A lysine stands on a helix near the C-terminus of the target, a CoA-binding domain-containing protein from Helicobacter, with an isoleucine and a glutamine close by. This helix, a second helix and neighbouring loops made up the site for a 63-residue helical minibinder. All structures and outcomes here were computed, and none was confirmed by experiment.

Target sequence: MHENHTQEMCLSDTQKRTILESAKIIVIVGLSPDEHKASYQVAQYLLDNGYEIVPIYPRGGEILKKKVFRSLLEAFEYMAQMGQVCDIINIFRKSEALPSIMREICSLQGFSSFDKERACVWVQLGLQSAEAASIAREYGILYEENSCIKIEHQRLHIH

Starting binder: SERERRRRELREELALNIEQFADSVRMFRRAIKHDDNEEYLRGAAKQLAERLREIERIARLIQ

Folding the sequences together gives this model.
């Protein structure tokens, strides 16, 4: 039995540049209010580099002076009301949670994945799931995993 | 001279890569006691090693 979904989902440097140069709004799943955690530091970096962030975290409230949504559905309903389009969903959840998060993403209105080389799901360094990658491939969603968006943004000289 | 311009550009690239590596080390250092996901910790350490190899590659191009 062969798995045929792995290497085909890796993003090239050209794809990463296109995505990062054109993105405006980044939804961050698992953005912690603890400033020492990687998710917070990455979110701060993205804000400092001109991206708008939309935090998803169970307790709600505010993180980095941004309204926190408790779920992807709640955030995407709000963005639809505001005429906003999410470009990147950046995920900081444990690898075991990734398949269910991907199924949730596939049900969202307003997350563009077909005919465009810009919208993507980006999973943090050290986190990965072959099942999540397979779901992304099935739905035609651009997918990067085991990768820090801050580190790649710096490495690729995005301005 | 073209050779001098290339050497200057490589030194600038090396300096930038070192600064980016130092920033990544600072991020990891801040996170290491607070992030409880071992997958991230191992992935971050591997990423630092990869960045250091790139620094070495650039350095070898400077003659």
């Amino acid at each position: 039995m062969h798995e045929n979904h792995t290497q085909e989902m890796c993003l090239s440097d050209t794809q990463k540049r296109t995505i990062l140069e054109s993105a405006k709004i980044i939804v961050i799943v698992g953005l912690s209010p603890d400033e020492h955690k990687a998710s917070y530091q990455v979110a701060q970096y993205l804000l400092d580099n001109g991206y708008e962030i939309v935090p998803i975290y169970p307790r709600g409230g505010e993180i980095l002076k941004k309204k926190v949504f408790r779920s992807l559905l709640e955030a995407f309903e709000y963005m639809a009301q505001m005429g906003q389009v999410c470009d990147i969903i950046n995920i900081f959840r444990k690898s075991e949670a990734l398949p269910s998060i991907m199924r949730e993403i596939c049900s969202l209105q307003g997350f563009s994945s077909f005919d465009k080389e810009r919208a993507c799901v980006w999973v943090q360094l050290g986190l990965q799931s072959a099942e999540a990658a397979s779901i992304a491939r099935e739905y035609g969603i651009l997918y990067e995993e085991n990768s820090c968006i801050k580190i790649e943004h710096q490495r690729l000289h995005i301005h | 001279s073209e050779r001098e311009r290339r050497r200057r550009e490589l030194r600038e690239e090396l300096a930038l890569n070192i600064e980016q590596f130092a920033d990544s080390v600072r991020m990891f250092r801040r996170a290491i006691k607070h992030d409880d996901n071992e997958e991230y910790l191992r992935g971050a350490a591997k990423q630092l090693a990869e960045r250091l190899r790139e620094i070495e590659r650039i350095a070898r191009l400077i003659q």

In the starting model, the binder's first helix ran past target Q154, K150, Q41 and H36, while its second faced target L125 and I151. Every substitution below was made in the binder.

## Variant 1: L16F and H34F

With L16F and H34F, the binder came out behind the starting design in the prediction. F16 kept the leucine's contact with target H157 and added target Q154, while F34 lay against target H36 as the histidine had. Binder M27 and R30 lost backbone hydrogen bonds, though other hydrogen bonds formed, so the cause was unclear.

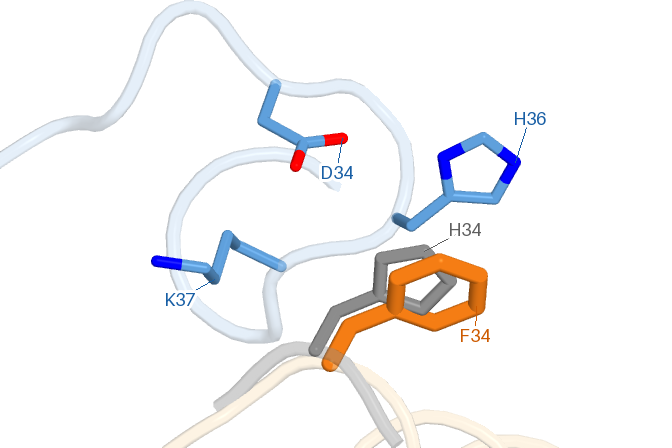
H34F beside target D34, H36 and K37, with the old side chain gray, the new one orange and target residues blue. In every panel, a dashed line is a polar contact in that particular model; a bond that most other predictions lack is treated as absent in the text.

## Variant 2: E39M and G43R

E39M and G43R put the design far behind, with no reliable placement on the target. Binder E39 had hydrogen-bonded to target S95, which methionine is poorly suited to do. Binder G43 had grazed target L125 and G126, where arginine may have been too bulky.

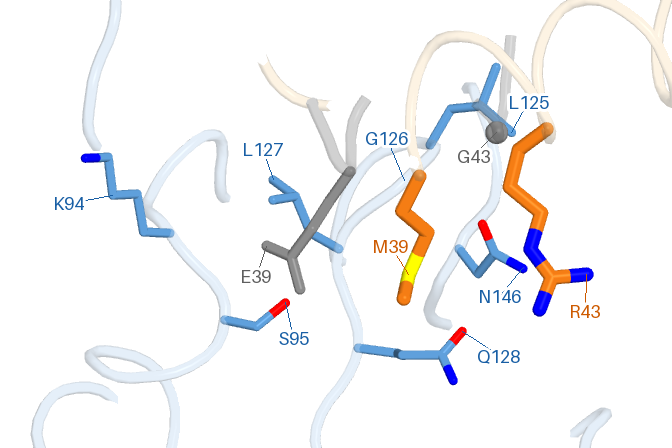
E39M and G43R near target S95, L125, G126 and L127.

## Variant 3: A44H and R51L

The prediction for A44H with R51L fell far behind the start, and the binder's position became uncertain. The original alanine had only brushed target L125, and the arginine target I151. Such light contacts did little to explain the drop, although a polar histidine might have sat poorly beside the leucine.

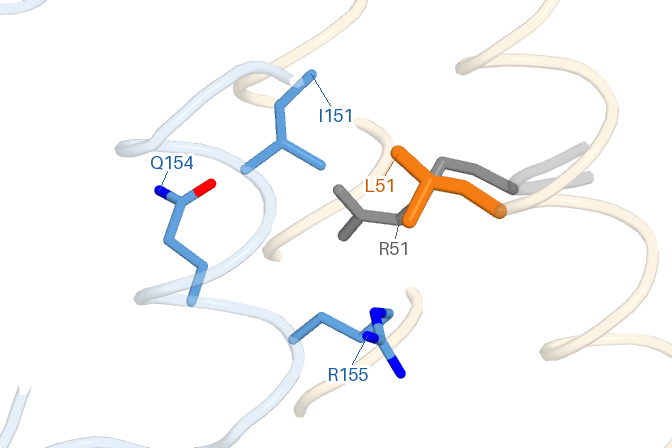
R51L near target I151, Q154 and R155.

## Variant 4: M27H and Q47F

Combining M27H and Q47F left the binder far behind. Binder M27 had rested against target Q41, V42 and K150. Histidine hydrogen-bonded to K150 and touched target I151, but gave up Q41 and V42, perhaps lacking methionine's flexible reach. F47 met target L125 and I151 just as the glutamine had.

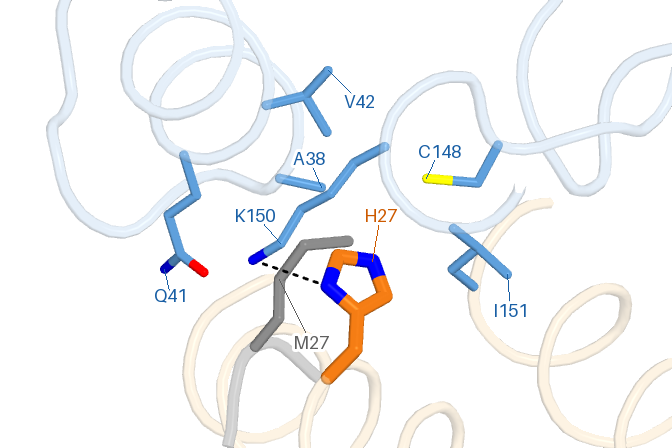
M27H among target Q41, V42, K150 and I151.

## Variant 5: M27L and R51I

M27L and R51I also came out far behind, and no dependable binding arrangement was predicted. Leucine preserved the hydrophobic character of binder M27, but its branched shape may have fitted less well between target Q41 and K150. The simultaneous loss of arginine near target I151 could equally have been responsible.

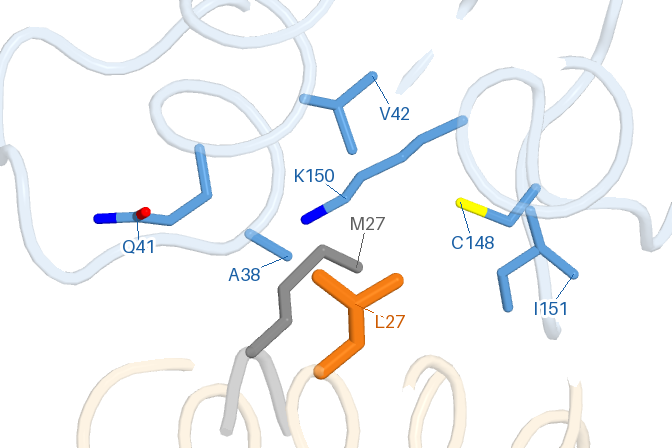
M27L beside target Q41, V42 and K150.

## Variant 6: E39N and R51M

The variant carrying E39N and R51M trailed the start by a wide margin. N39 touched target G126 in place of the glutamate's hydrogen bonds to target S95, and M51 settled against target I151. Binder M27, R30 and D35 all lost contacts, suggesting a shift of the whole binder that the added hydrophobic contact did not offset.

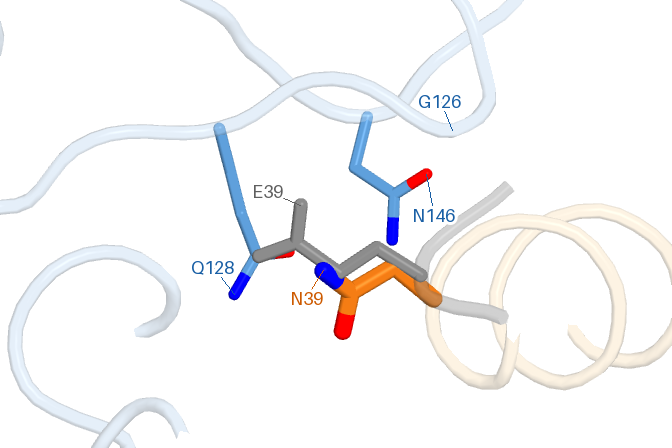
E39N near target G126, Q128 and N146, with the old binder laid onto the new pose.

## Variant 7: Q20N and S24N

Q20N with S24N came out ahead in the prediction. Binder S24 had hardly reached the target, whereas N24 hydrogen-bonded to target K150 and Q154 and leaned on I151. An amide can both accept and donate hydrogen bonds, which suits that lysine and glutamine. N20 stayed against target Q154 but lost the glutamine's bond to its backbone, and binder F28 gained contact with target L125 and I151.

N24 looked the likelier source of the gain, though it was not tested alone. Both substitutions were carried forward.

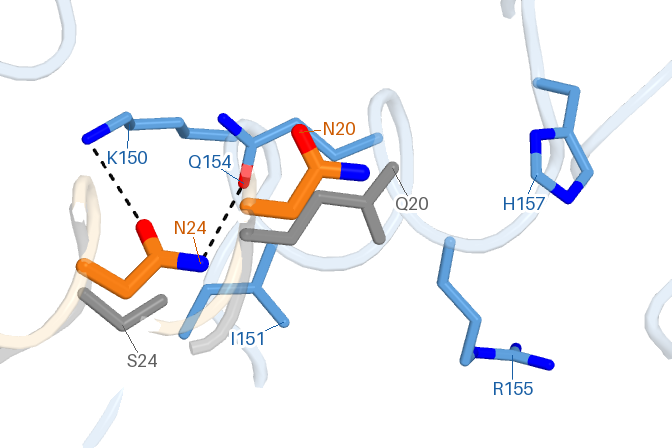
S24N and Q20N beside target K150, I151 and Q154.

## Variant 8: D23N and A31T

Adding D23N and A31T placed the binder behind the best design so far. Binder D23 had formed a salt bridge with target K150 and a hydrogen bond to Q154. Neutral N23 made neither, and binder N24 lost its bonds to the same residues. T31 touched target A38 as alanine had, so the missing charge was the more plausible cause.

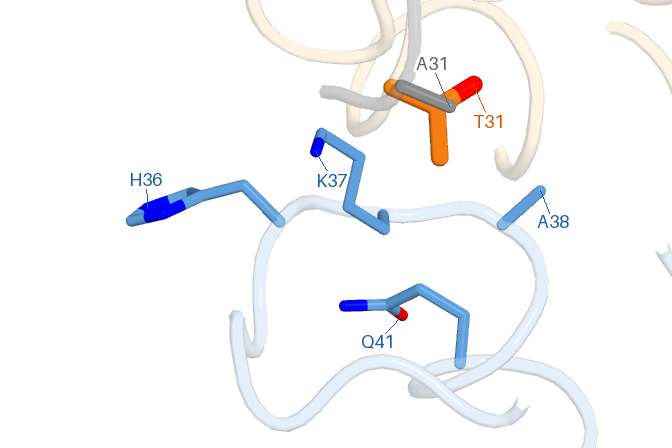
A31T near target H36, K37, A38 and Q41.

## Variant 9: G43A

On its own, G43A moved the design ahead and was kept. Glycine had scarcely touched target L125, while alanine's methyl group nestled against it. Binder Q47 lost contact with that leucine, and binder R51 gained contact with target I151. The methyl probably filled a small hydrophobic gap, and alanine also favors a helix more than glycine does.

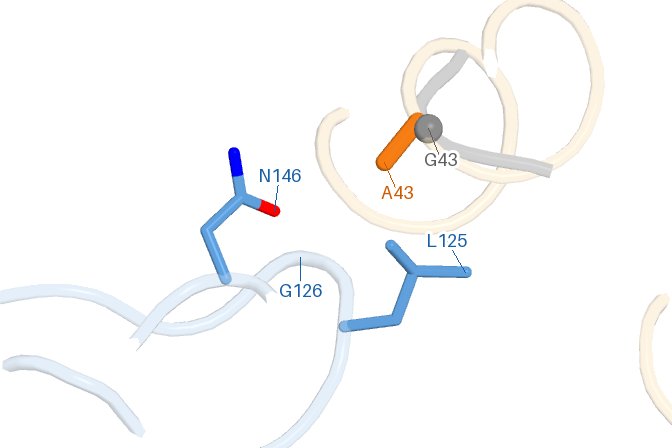
G43A beside target L125, G126 and N146.

## Variant 10: A31Q and N37F

A31Q and N37F came out behind the best design so far. Q31 extended the alanine's contact with target A38 to include Q41. Binder N37 had skimmed target G126 and L127, but phenylalanine found no stable partner, and binder E39 lost contact with target G126. An aromatic ring left unburied in the binder's loop may have been a liability.

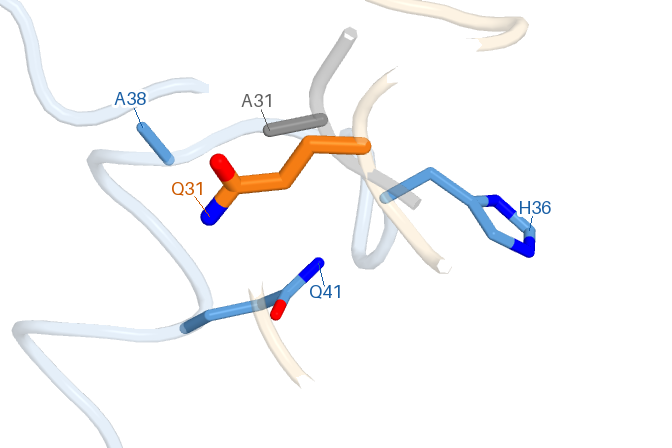
A31Q near target H36, A38 and Q41.

## Variant 11: N24G and F28L

The prediction put N24G with F28L far behind. Glycine removed the amide that had bonded to target K150 and Q154, and L28 failed to hold the phenylalanine's contacts with target L125 and I151. Binder D23 also lost its hydrogen bond to target Q154. Polar and hydrophobic contacts went together, so their shares could not be separated.

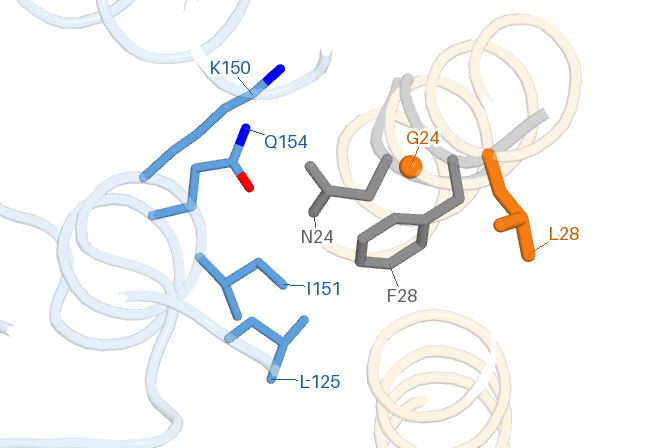
N24G and F28L facing target L125, K150, I151 and Q154.

## Variant 12: L16R and A31G

L16R and A31G came out about level with the best design so far and were not kept. R16 made fuller contact with target H157 than leucine had, while G31 gave up the alanine's contact with target A38. Either both changes mattered little or they cancelled out.

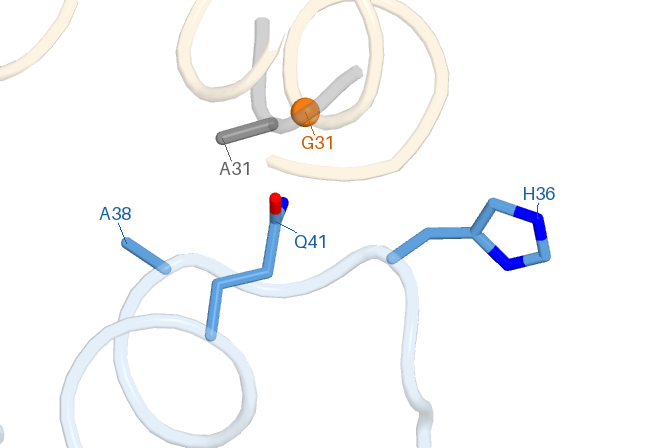
A31G near target H36, A38 and Q41.

## Variant 13: N24L and M27D

With N24L and M27D, the design dropped far behind. L24 still touched target I151 but could not replace the asparagine's hydrogen bonds to K150 and Q154. D27 formed a salt bridge with target K150, yet the backbone hydrogen bond from binder position 27 to target Q41 disappeared. Extra charge pairing apparently did not make up for the losses.

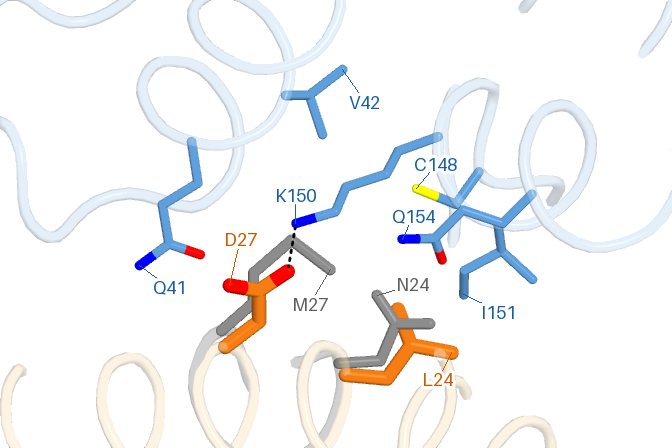
M27D and N24L near target Q41, K150, I151 and Q154.

## Variant 14: F28N and R30L

F28N paired with R30L finished far behind in the prediction. The small, polar N28 lost the ring's contacts with target L125 and I151. Binder R30 had lain along target Q41 and hydrogen-bonded to the backbone of target E35, whereas L30 only rested on target H36. Each new side chain seemed chemically ill matched to the old one's partners.

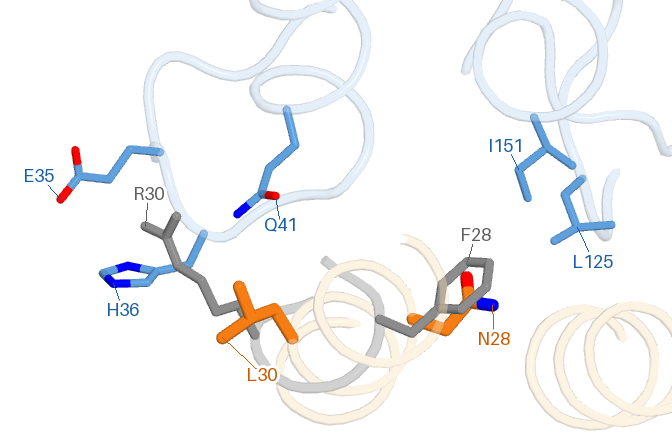
R30L and F28N near target E35, H36, Q41, L125 and I151.

## Variant 15: D35E and A44M

D35E and A44M brought the binder out ahead, and both were carried forward. Binder D35 had lacked a steady partner, but the longer glutamate reached target K37 and hydrogen-bonded to the backbone of A38. M44 spanned target L125 and I151, where alanine had only grazed the leucine. Binder N37 also gained a hydrogen bond to the backbone of target G126.

Binder F28 lost its contacts with L125 and I151 of the target, suggesting that the flexible methionine took over that hydrophobic patch. Either substitution, or both, could have produced the gain.

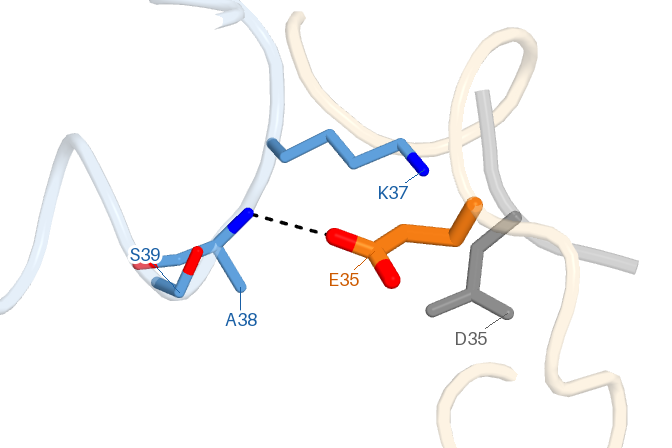
D35E beside target K37, A38 and S39.

## Variant 16: R30K

R30K alone left the prediction essentially unchanged and was not adopted. Lysine lay against target Q41 as arginine had, but without the hydrogen bond. That bond therefore seemed dispensable when a long, positively charged side chain remained.

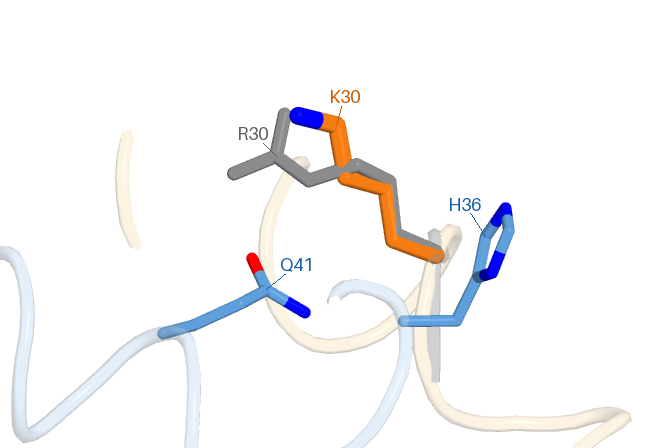
R30K beside target H36 and Q41.

## Variant 17: M27H and R30H

Together, M27H and R30H came out behind the best design so far. H27 hydrogen-bonded to target K150 and still touched Q41, but the backbone bond to Q41 was lost. H30 made only glancing contact with target H36 and Q41. Both rings probably held that glutamine less well than the longer methionine and arginine had.

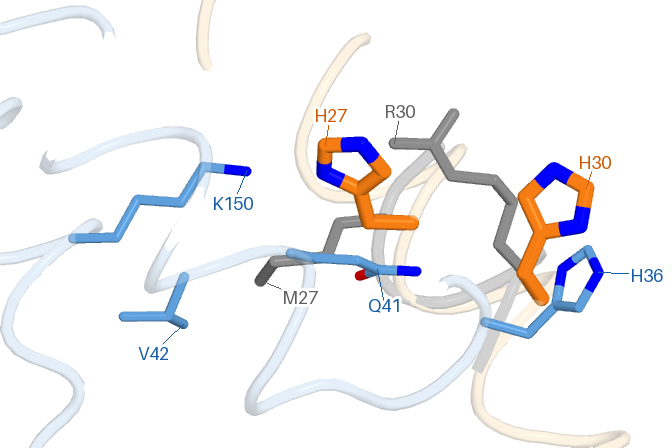
M27H and R30H near target H36, Q41, V42 and K150.

## What the predictions favor

The best design overall was variant 15, carrying Q20N, S24N, D35E, G43A and A44M. It came out far ahead of the start, with a confidently predicted interface.

Final binder: SERERRRRELREELALNIENFADNVRMFRRAIKHEDNEEYLRAMAKQLAERLREIERIARLIQ

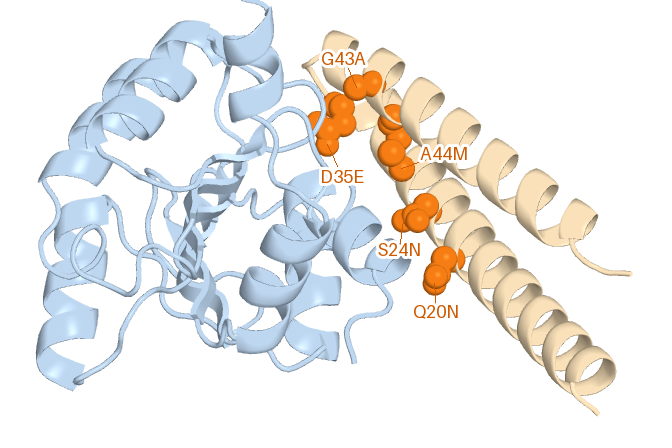
The final complex, with the target pale blue, the binder pale orange and side chains that differ from the start as orange spheres.

At target K150 and Q154, the predictions favored an acid at binder position 23 and a hydrogen-bonding amide at 24. At target L125 and I151, they favored hydrophobic side chains of suitable size: alanine at binder position 43 and methionine at 44, with Y40 and Q47 alongside. Target Q41 was best served by long, flexible side chains, with methionine at binder position 27 and arginine or lysine at 30. In the binder's loop, glutamate at 35 reached target K37 and A38, and asparagine at 37 reached target G126. Only G43A was shown to help by itself.

The changes to avoid were less certain, since each came paired with another. Every variant that replaced binder M27, F28, E39 or R51 fell behind, even though F28 no longer contacted the target in the final model and R51 sat near the like charge of target R155. So did those that removed the charge at binder position 23 or the amide at 24, enlarged the alanine at 31, or placed arginine at 43 or histidine at 44. The predictions favored keeping the polar contacts around target K150 and Q41 intact while closing small hydrophobic gaps beside target L125.